Interviewer: Which surface of the target does this nanobody cover?

Designer: A patch of helices, strands and neighbouring loops on endoribonuclease YbeY from Acetobacteraceae. All structures here are computed, and the binding effects are estimates that no experiment has tested.

Interviewer: The target sequence is: MKRPTAPHAEVLVSDPRWRAALGNVEQLVQRACQMAQRHGNIFPENRPGPSFVFADDRHIRQLNAQFRGKNKPTNVLTFEPPAPMLGGDIILAYETMYREALQARKTLRAHTVHLTVHGLLHLAGYDHHHPGEARQMEGLETFILRRMGFGDPWKPRIYPSC

The starting binder, numbered sequentially rather than by an antibody scheme, is: EVQLVESGGGLVQPGGSLRLSCAASGRIFSILPMGWYRQAPGKGRELVAGIGPSGSHTGYADSVKGRFTISRDNAKNTLYLQMNSLRPEDTAVYYCAFVPARPKGDYSGGLGYWGQGTLVTVSS

Backbone model:
């Protein structure tokens, strides 16, 4: 039996600036899921797809405070699913990501696709806190993004806080 | 600041139906997955139904699949559970909650907030 295709991801655009900047956010996310499944085989069989919430600093600061004890915004938060009947969650903050893209002279689109793939790999159990793990995860991220038509996501380096 | 208030429980005969409601306050309702948990006497809480932030993705425990339907109305900050074909083993206190998995890489503990719940008793 062939490897399953990527599940359909749930996408909620809670901050309309994302739509204005990126247009079809759902298509970007689904492409990222498809490429991550094709090259990383990261989605468990028979589990619902992940959810992506395109939010803002205000919401993510509140989540960061409530669930991680940190009263500050961050670019992305990921949440492991609590049960097999649910997918994981990835939440992005518009203002932080916009500022990071501007400072790094990247488009918001490229930066967003990078953090989307990063969040997916993080949910799949990849880690980047130690040099060997970081190389493995970054290598796969780079491979996926280049196959999607983007440049090296770590040039210049912007470290996700998830 | 975040409050969750369950309602709609009661006494019902086997085969009957009930619709539970959960009124939520706070800004984060519409961006988090939500769920219904239940706690039967002498047991721990179990997640019986979950729903994604937009409402498009739902999941159910095997024991309730086909009988329970979870839904949400983000404009009203309200979560619902339609329970059909109720059985005595569905007797429990039902709680709504945010269904946060642990944040990847950092742990803040389990679910942070529980309301009083609403009692569902299925008995002839």
């Amino acid at each position: 039996m062939k490897r399953p295709t990527a599940p359909h991801a749930e996408v909620l655009v809670s901050d309309p600036r994302w739509r204005a900047a990126l247009g079809n956010v759902e298509q970007l996310v689904q492409r990222a899921c498809q490429m991550a499944q094709r090259h990383g085989n990261i989605f468990p069989e028979n589990r619902p797809g992940p959810s992506f919430v395109f939010a803002d600093d205000r919401h993510i600061r509140q989540l960061n405070a409530q669930f991680r004890g940190k009263n500050k915004p961050t670019n992305v938060l990921t949440f492991e699913p609590p049960a097999p009947m649910l997918g994981g969650d990835i939440i992005l903050a518009y203002e932080t990501m916009y500022r990071e893209a501007l400072q790094a002279r990247k488009t918001l689109r490229a930066h967003t696709v990078h953090l989307t793939v990063h969040g997916l790999l993080h949910l799949a159990g990849y880690d980047h806190h130690h040099p060997g793990e970081a190389r493995q995860m970054e290598g796969l991220e780079t491979f996926i993004l280049r196959r999607m038509g983007f440049g090296d996501p770590w040039k210049p380096r912007i470290y996700p806080s998830c | 600041e975040v409050q969750l208030v369950e309602s709609g429980g009661g006494l019902v005969q086997p085969g009957g139906s009930l619709r539970l409601s959960c009124a939520a306050s706070g800004r984060i309702f519409s961006i988090l997955p939500m769920g219904w948990y239940r706690q039967a006497p002498g047991k721990g809480r179990e997640l019986v139904a979950g729903i994604g932030p937009s409402g498009s993705h739902t999941g159910y425990a095997d024991s309730v699949k086909g009988r329970f339907t979870i839904s949400r109305d983000n404009a009203k900050n309200t979560l619902y559970l339609q329970m059909n074909s109720l059985r005595p083993e569905d007797t429990a206190v039902y709680y709504c909650a945010f269904v946060p998995a642990r944040p990847k890489g950092d742990y803040s503990g389990g679910l942070g907030y529980w309301g009083q719940g609403t009692l569902v008793t299925v008995s002839s």

Each step makes a replacement in the incumbent, the best design so far. Does Leu32Pro reduce binding?

Designer: Yes, predicted binding drops sharply. In CDR1, Leu32 rests against the target's helical Leu63 and Phe67, while proline keeps only Leu63. The shorter reach probably costs hydrophobic packing, and proline may also strain the loop.

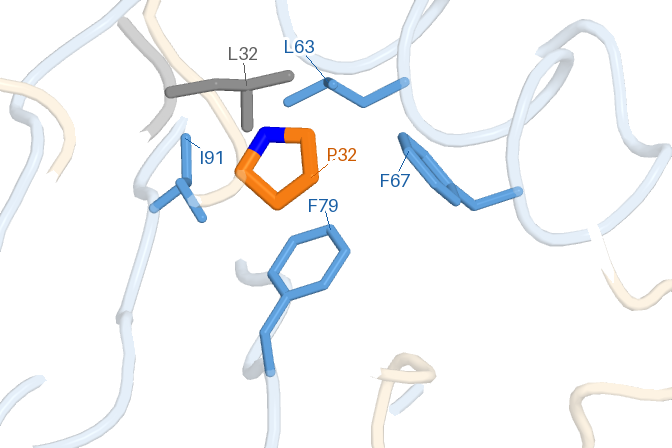
Leu32Pro near target Leu63 and Phe67, with the old side chain gray, the new one orange and target residues blue. Only one of the repeated predictions is pictured each time, with dashes for its possible hydrogen bonds; some don't hold up in repeat predictions, and the text doesn't count them.

Interviewer: Would Gly52Arg be a gain or a loss?

Designer: A large predicted loss. This CDR2 glycine only grazes target Glu10. Arginine presses against it and hydrogen-bonds to the target's Gly49 backbone, but binder Pro53 loses target Ser51, and binder His57 loses its bond to the target's His8 backbone. The added bulk seems to displace its neighbours.

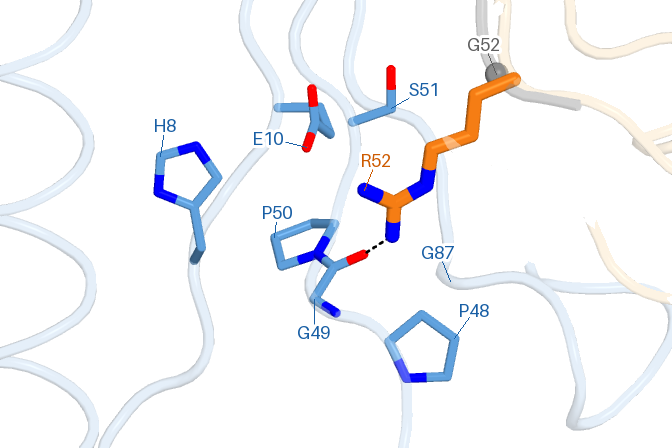
Gly52Arg with target His8, Glu10, Gly49 and Ser51.

Interviewer: Is binding lost with Pro53Arg?

Designer: Yes, modelled binding declines steeply. The CDR2 proline sits on target strand residues Glu10, Ser51 and Val53. Arginine forms a salt bridge to Glu10 and a hydrogen bond to Ser51, but leaves Val53, and binder Ser54 loses its backbone bond to Glu10. Those polar gains apparently cannot replace the ring's fit.

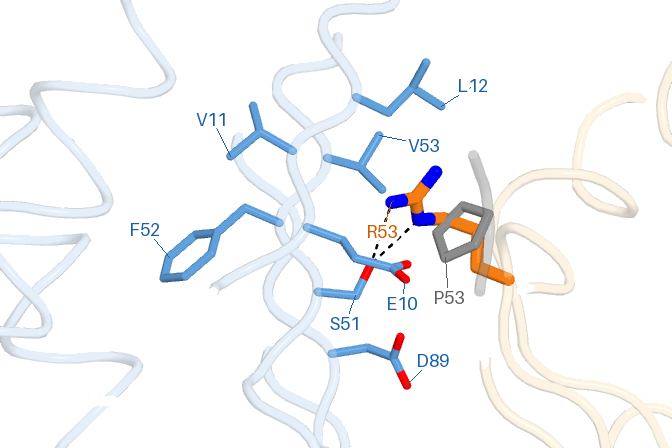
Pro53Arg with target Glu10, Leu12, Ser51 and Val53.

Interviewer: Say we put His57Lys into the binder. Gain, loss, or no real change?

Designer: A predicted loss. Both CDR2 side chains touch target Glu10, but only histidine hydrogen-bonds to the target's His8 backbone. Lysine gains no salt bridge in return, so the missing bond may be the cost.

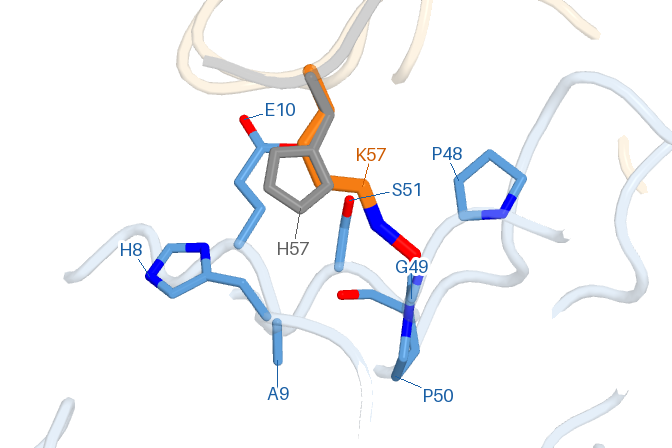
His57Lys with target His8 and Glu10.

Interviewer: Describe the change in predicted affinity from Pro53Gly.

Designer: Predicted affinity falls a long way. Glycine gives up proline's packing and merely brushes target Glu10 and Leu12. Since both a larger and a smaller residue fare badly, I infer that this spot suits a compact, rigid ring.

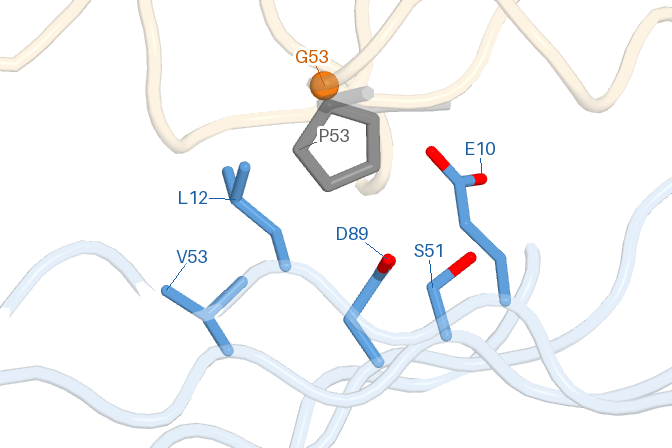
Pro53Gly with target Glu10, Leu12, Ser51 and Val53.

Interviewer: Does Ile31Leu reduce the binder's affinity?

Designer: Yes, computed affinity decreases. Leucine keeps this CDR1 position's contacts with target His59 and Leu63 but misses Val53, and binder Ile28 loses target Gln62. The two side chains are the same size, so isoleucine's branching probably helps it span helix and strand.

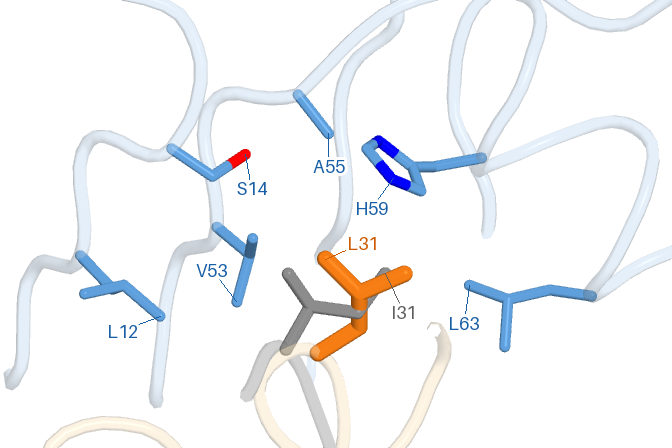
Ile31Leu with target Val53, His59 and Leu63.

Interviewer: Does Gly50Asp reduce binding?

Designer: Yes, the predicted reduction is large. Gly50, in CDR2, hardly reaches target Leu86, whereas aspartate lies against both Met85 and Leu86. A charge pushed onto those hydrophobic side chains probably sheds water without finding a partner.

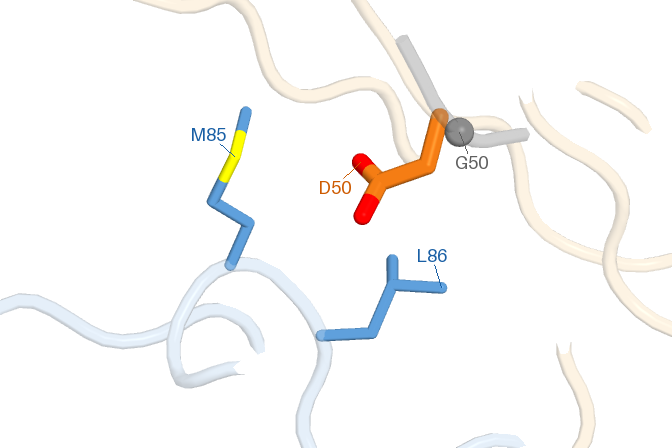
Gly50Asp with target Met85 and Leu86.

Interviewer: Would Ser54Ala be a gain or a loss?

Designer: Neither, by prediction, so serine stays. Alanine loses the side-chain hydrogen bond to target Glu10 but keeps the backbone bond and the packing against Glu10 and Leu12. Its CDR2 neighbours Ser56 and His57 gain bonds to Glu10, which may compensate.

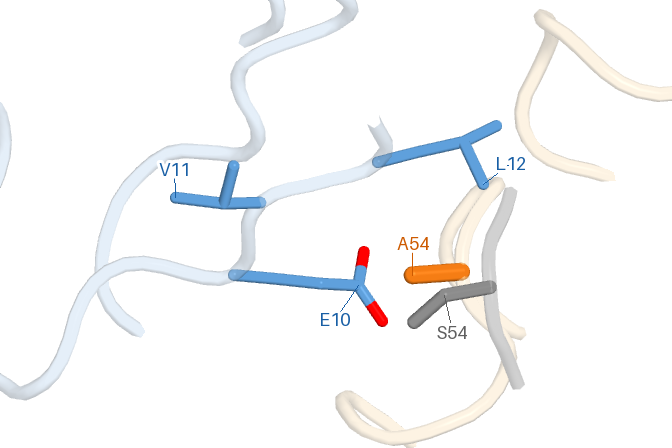
Ser54Ala with target Glu10 and Leu12.

Interviewer: Is binding lost with Gly50Phe?

Designer: Yes, expected binding declines, though less than with aspartate. Phenylalanine meets target Met85 and Leu86 where glycine scarcely made contact, while binder Asp106 loses its salt bridge to target Arg68. A nonpolar ring suits this patch better than a charge, but there may be little room for either.

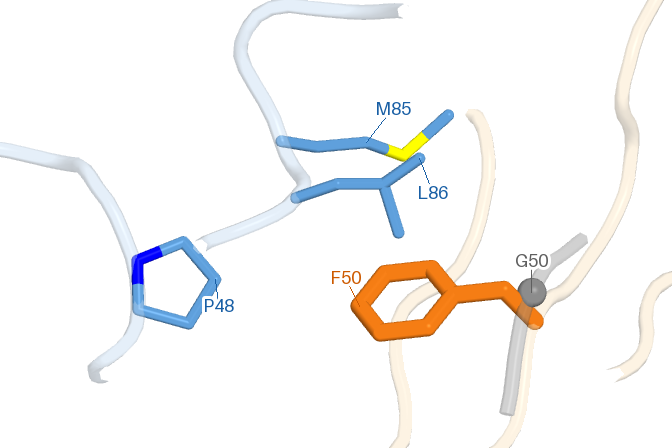
Gly50Phe with target Pro48, Met85 and Leu86.

Interviewer: Say we introduce Pro100Leu. Gain, loss, or no real change?

Designer: A predicted gain, and this becomes the incumbent. The CDR3 proline touches target Phe79, while leucine reaches both Phe79 and Phe67. Fuller coverage of this aromatic pair plausibly outweighs the salt bridge lost between binder Lys104 and target Glu80.

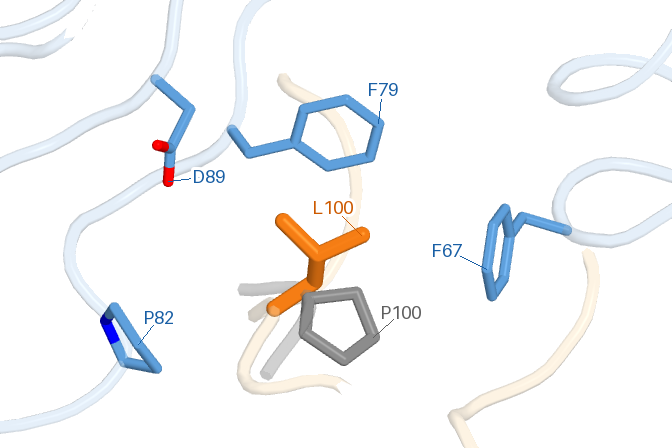
Pro100Leu with target Phe67 and Phe79.

Interviewer: With Leu100 in place, how does Gly52Arg change predicted affinity?

Designer: It falls sharply again. Arginine now turns glycine's faint contact with target Glu10 into a salt bridge, yet binder Gly55 and His57 lose their hydrogen bonds to target Glu10 and His8, respectively. Charge pairing seems insufficient to repay the disturbance to CDR2.

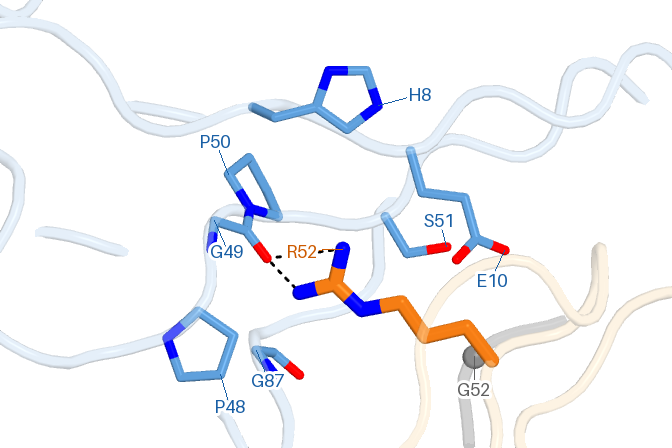
Gly52Arg with target His8, Glu10, Gly49 and Ser51.

Interviewer: Does Ser56Thr reduce affinity?

Designer: No, modelled affinity seems steady, and the incumbent is unchanged. Either CDR2 residue only skims target Glu10, so the extra methyl group probably has little to act on.

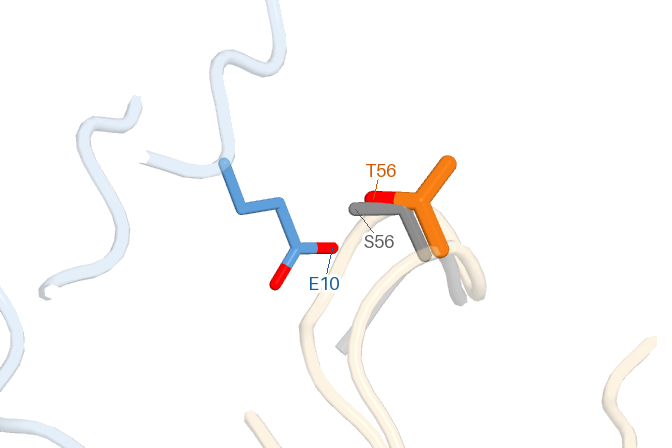
Ser56Thr with target Glu10.

Interviewer: Does Ala101Gly reduce binding?

Designer: No, it increases predicted binding and joins Leu100 in the incumbent. Alanine leans on target Glu80, while glycine only lightly touches that loop. Elsewhere in CDR3, Arg102 gains a backbone-to-backbone hydrogen bond with Glu80, Lys104 settles against it, and Leu100 reaches target Asp89. Removing the methyl group may let CDR3 seat more closely.

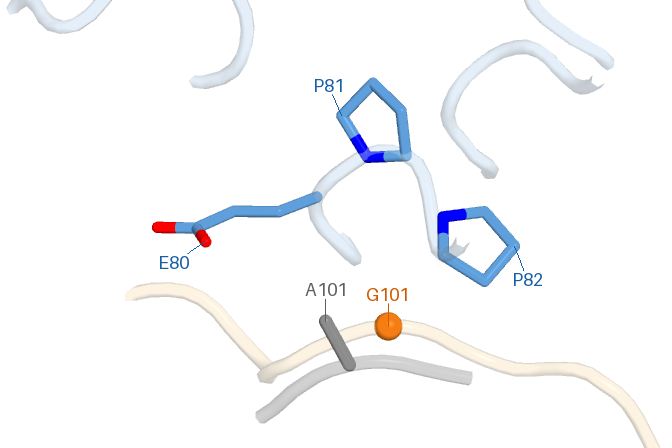
Ala101Gly with target Glu80, Pro81 and Pro82.

Interviewer: Would Val99His be a gain or a loss?

Designer: A large predicted loss. Both CDR3 residues lie against target Pro82 and Leu86, so the contacts don't explain it. Possibly the bigger, more polar histidine fits this nonpolar spot poorly.

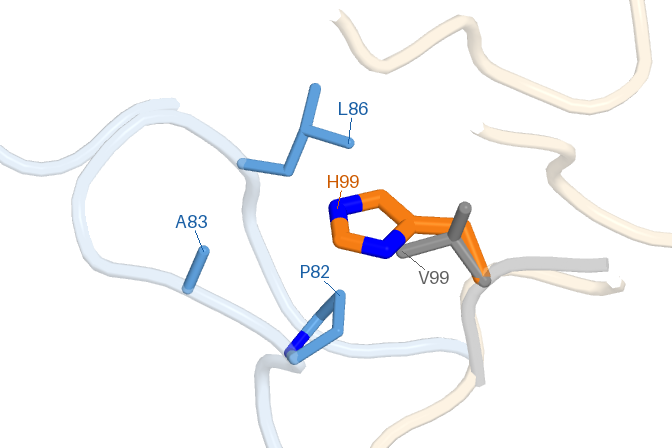
Val99His with target Pro82, Ala83 and Leu86.

Interviewer: Is binding lost with Gly105Thr?

Designer: Yes, computed binding declines heavily. Neither residue has a lasting target contact, so direct contacts offer no explanation. Binder Arg27 loses its backbone bond to target His59, and binder Leu111 leaves target Gln66. CDR3 may need a backbone shape here that glycine adopts more easily.

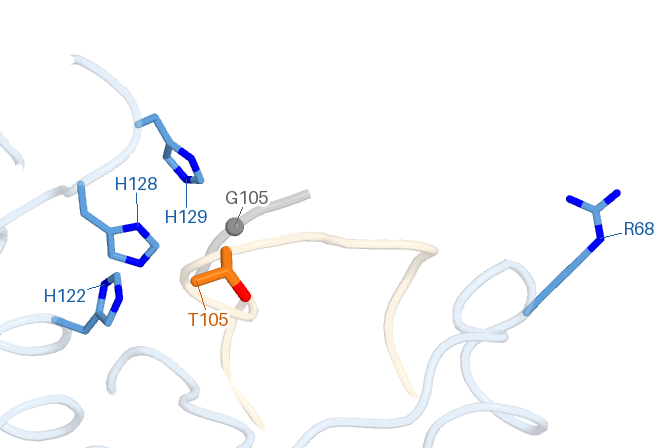
Gly105Thr with target Arg68, His122, His128 and His129.

Interviewer: Say we make Pro103Val. Gain, loss, or no real change?

Designer: No real change is predicted, and proline stays. Valine keeps this CDR3 position against target Phe67 and Phe79 and adds Arg68, while binder Lys104 loses its backbone bond and packing with target Thr78. The gains and losses may cancel.

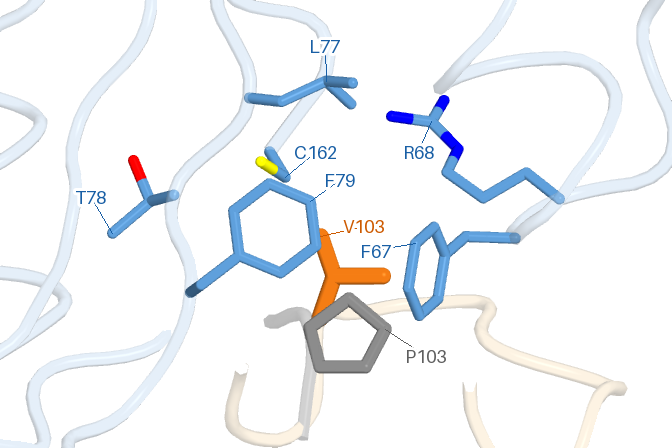
Pro103Val with target Phe67, Arg68, Thr78 and Phe79.

Interviewer: Describe what Leu111Asn does to predicted affinity.

Designer: It falls. Leu111, in CDR3, covers target Gln66 and Phe67, whereas the polar asparagine holds no stable contact. Binder Pro103 also loses Phe67, although binder Leu32 gains it. Losing leucine's hydrophobic cover on this helix is the likely cost.

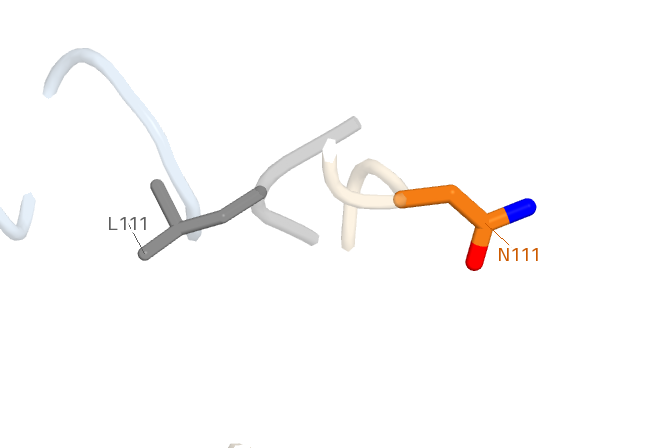
Leu111Asn, with the old binder laid onto the new pose and no target residue near enough to draw.

Interviewer: Which design comes out best overall?

Designer: Pro100Leu/Ala101Gly, predicted to bind far better than the start, with a confidently modelled interface. Its sequence is: EVQLVESGGGLVQPGGSLRLSCAASGRIFSILPMGWYRQAPGKGRELVAGIGPSGSHTGYADSVKGRFTISRDNAKNTLYLQMNSLRPEDTAVYYCAFVLGRPKGDYSGGLGYWGQGTLVTVSS

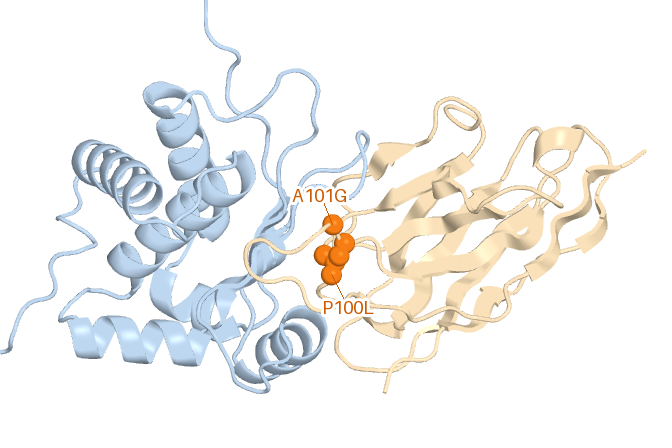
The final complex, with the target pale blue, the binder pale orange and Pro100Leu/Ala101Gly as orange spheres.

Interviewer: So what does this target want from a binder?

Designer: The predictions favor nonpolar cover for its hydrophobic surface. Binder Leu100 and Pro103 share target Phe67 and Phe79, binder Leu111 adds to Phe67, and binder Val99 meets target Pro82 and Leu86. In CDR1, branched Ile31 spans target Val53 and His59, while binder Leu32 covers target Leu63.

They also favor hydrogen bonds involving the backbone. Binder Arg102 and Lys104 pair with the main chain of target Glu80 and Thr78. In CDR2, beside the compact Pro53, the Ser54 and Gly55 backbones bond to target Glu10, and binder His57 bonds to the target's His8 backbone.

Glycine is preferred at binder positions 50, 52, 101 and 105, while modest replacements at 54, 56 and 103 appear tolerated. The predictions argue against proline at 32, polar residues on the hydrophobic patches, and crowding CDR2 with arginine, even when it gains a salt bridge to target Glu10.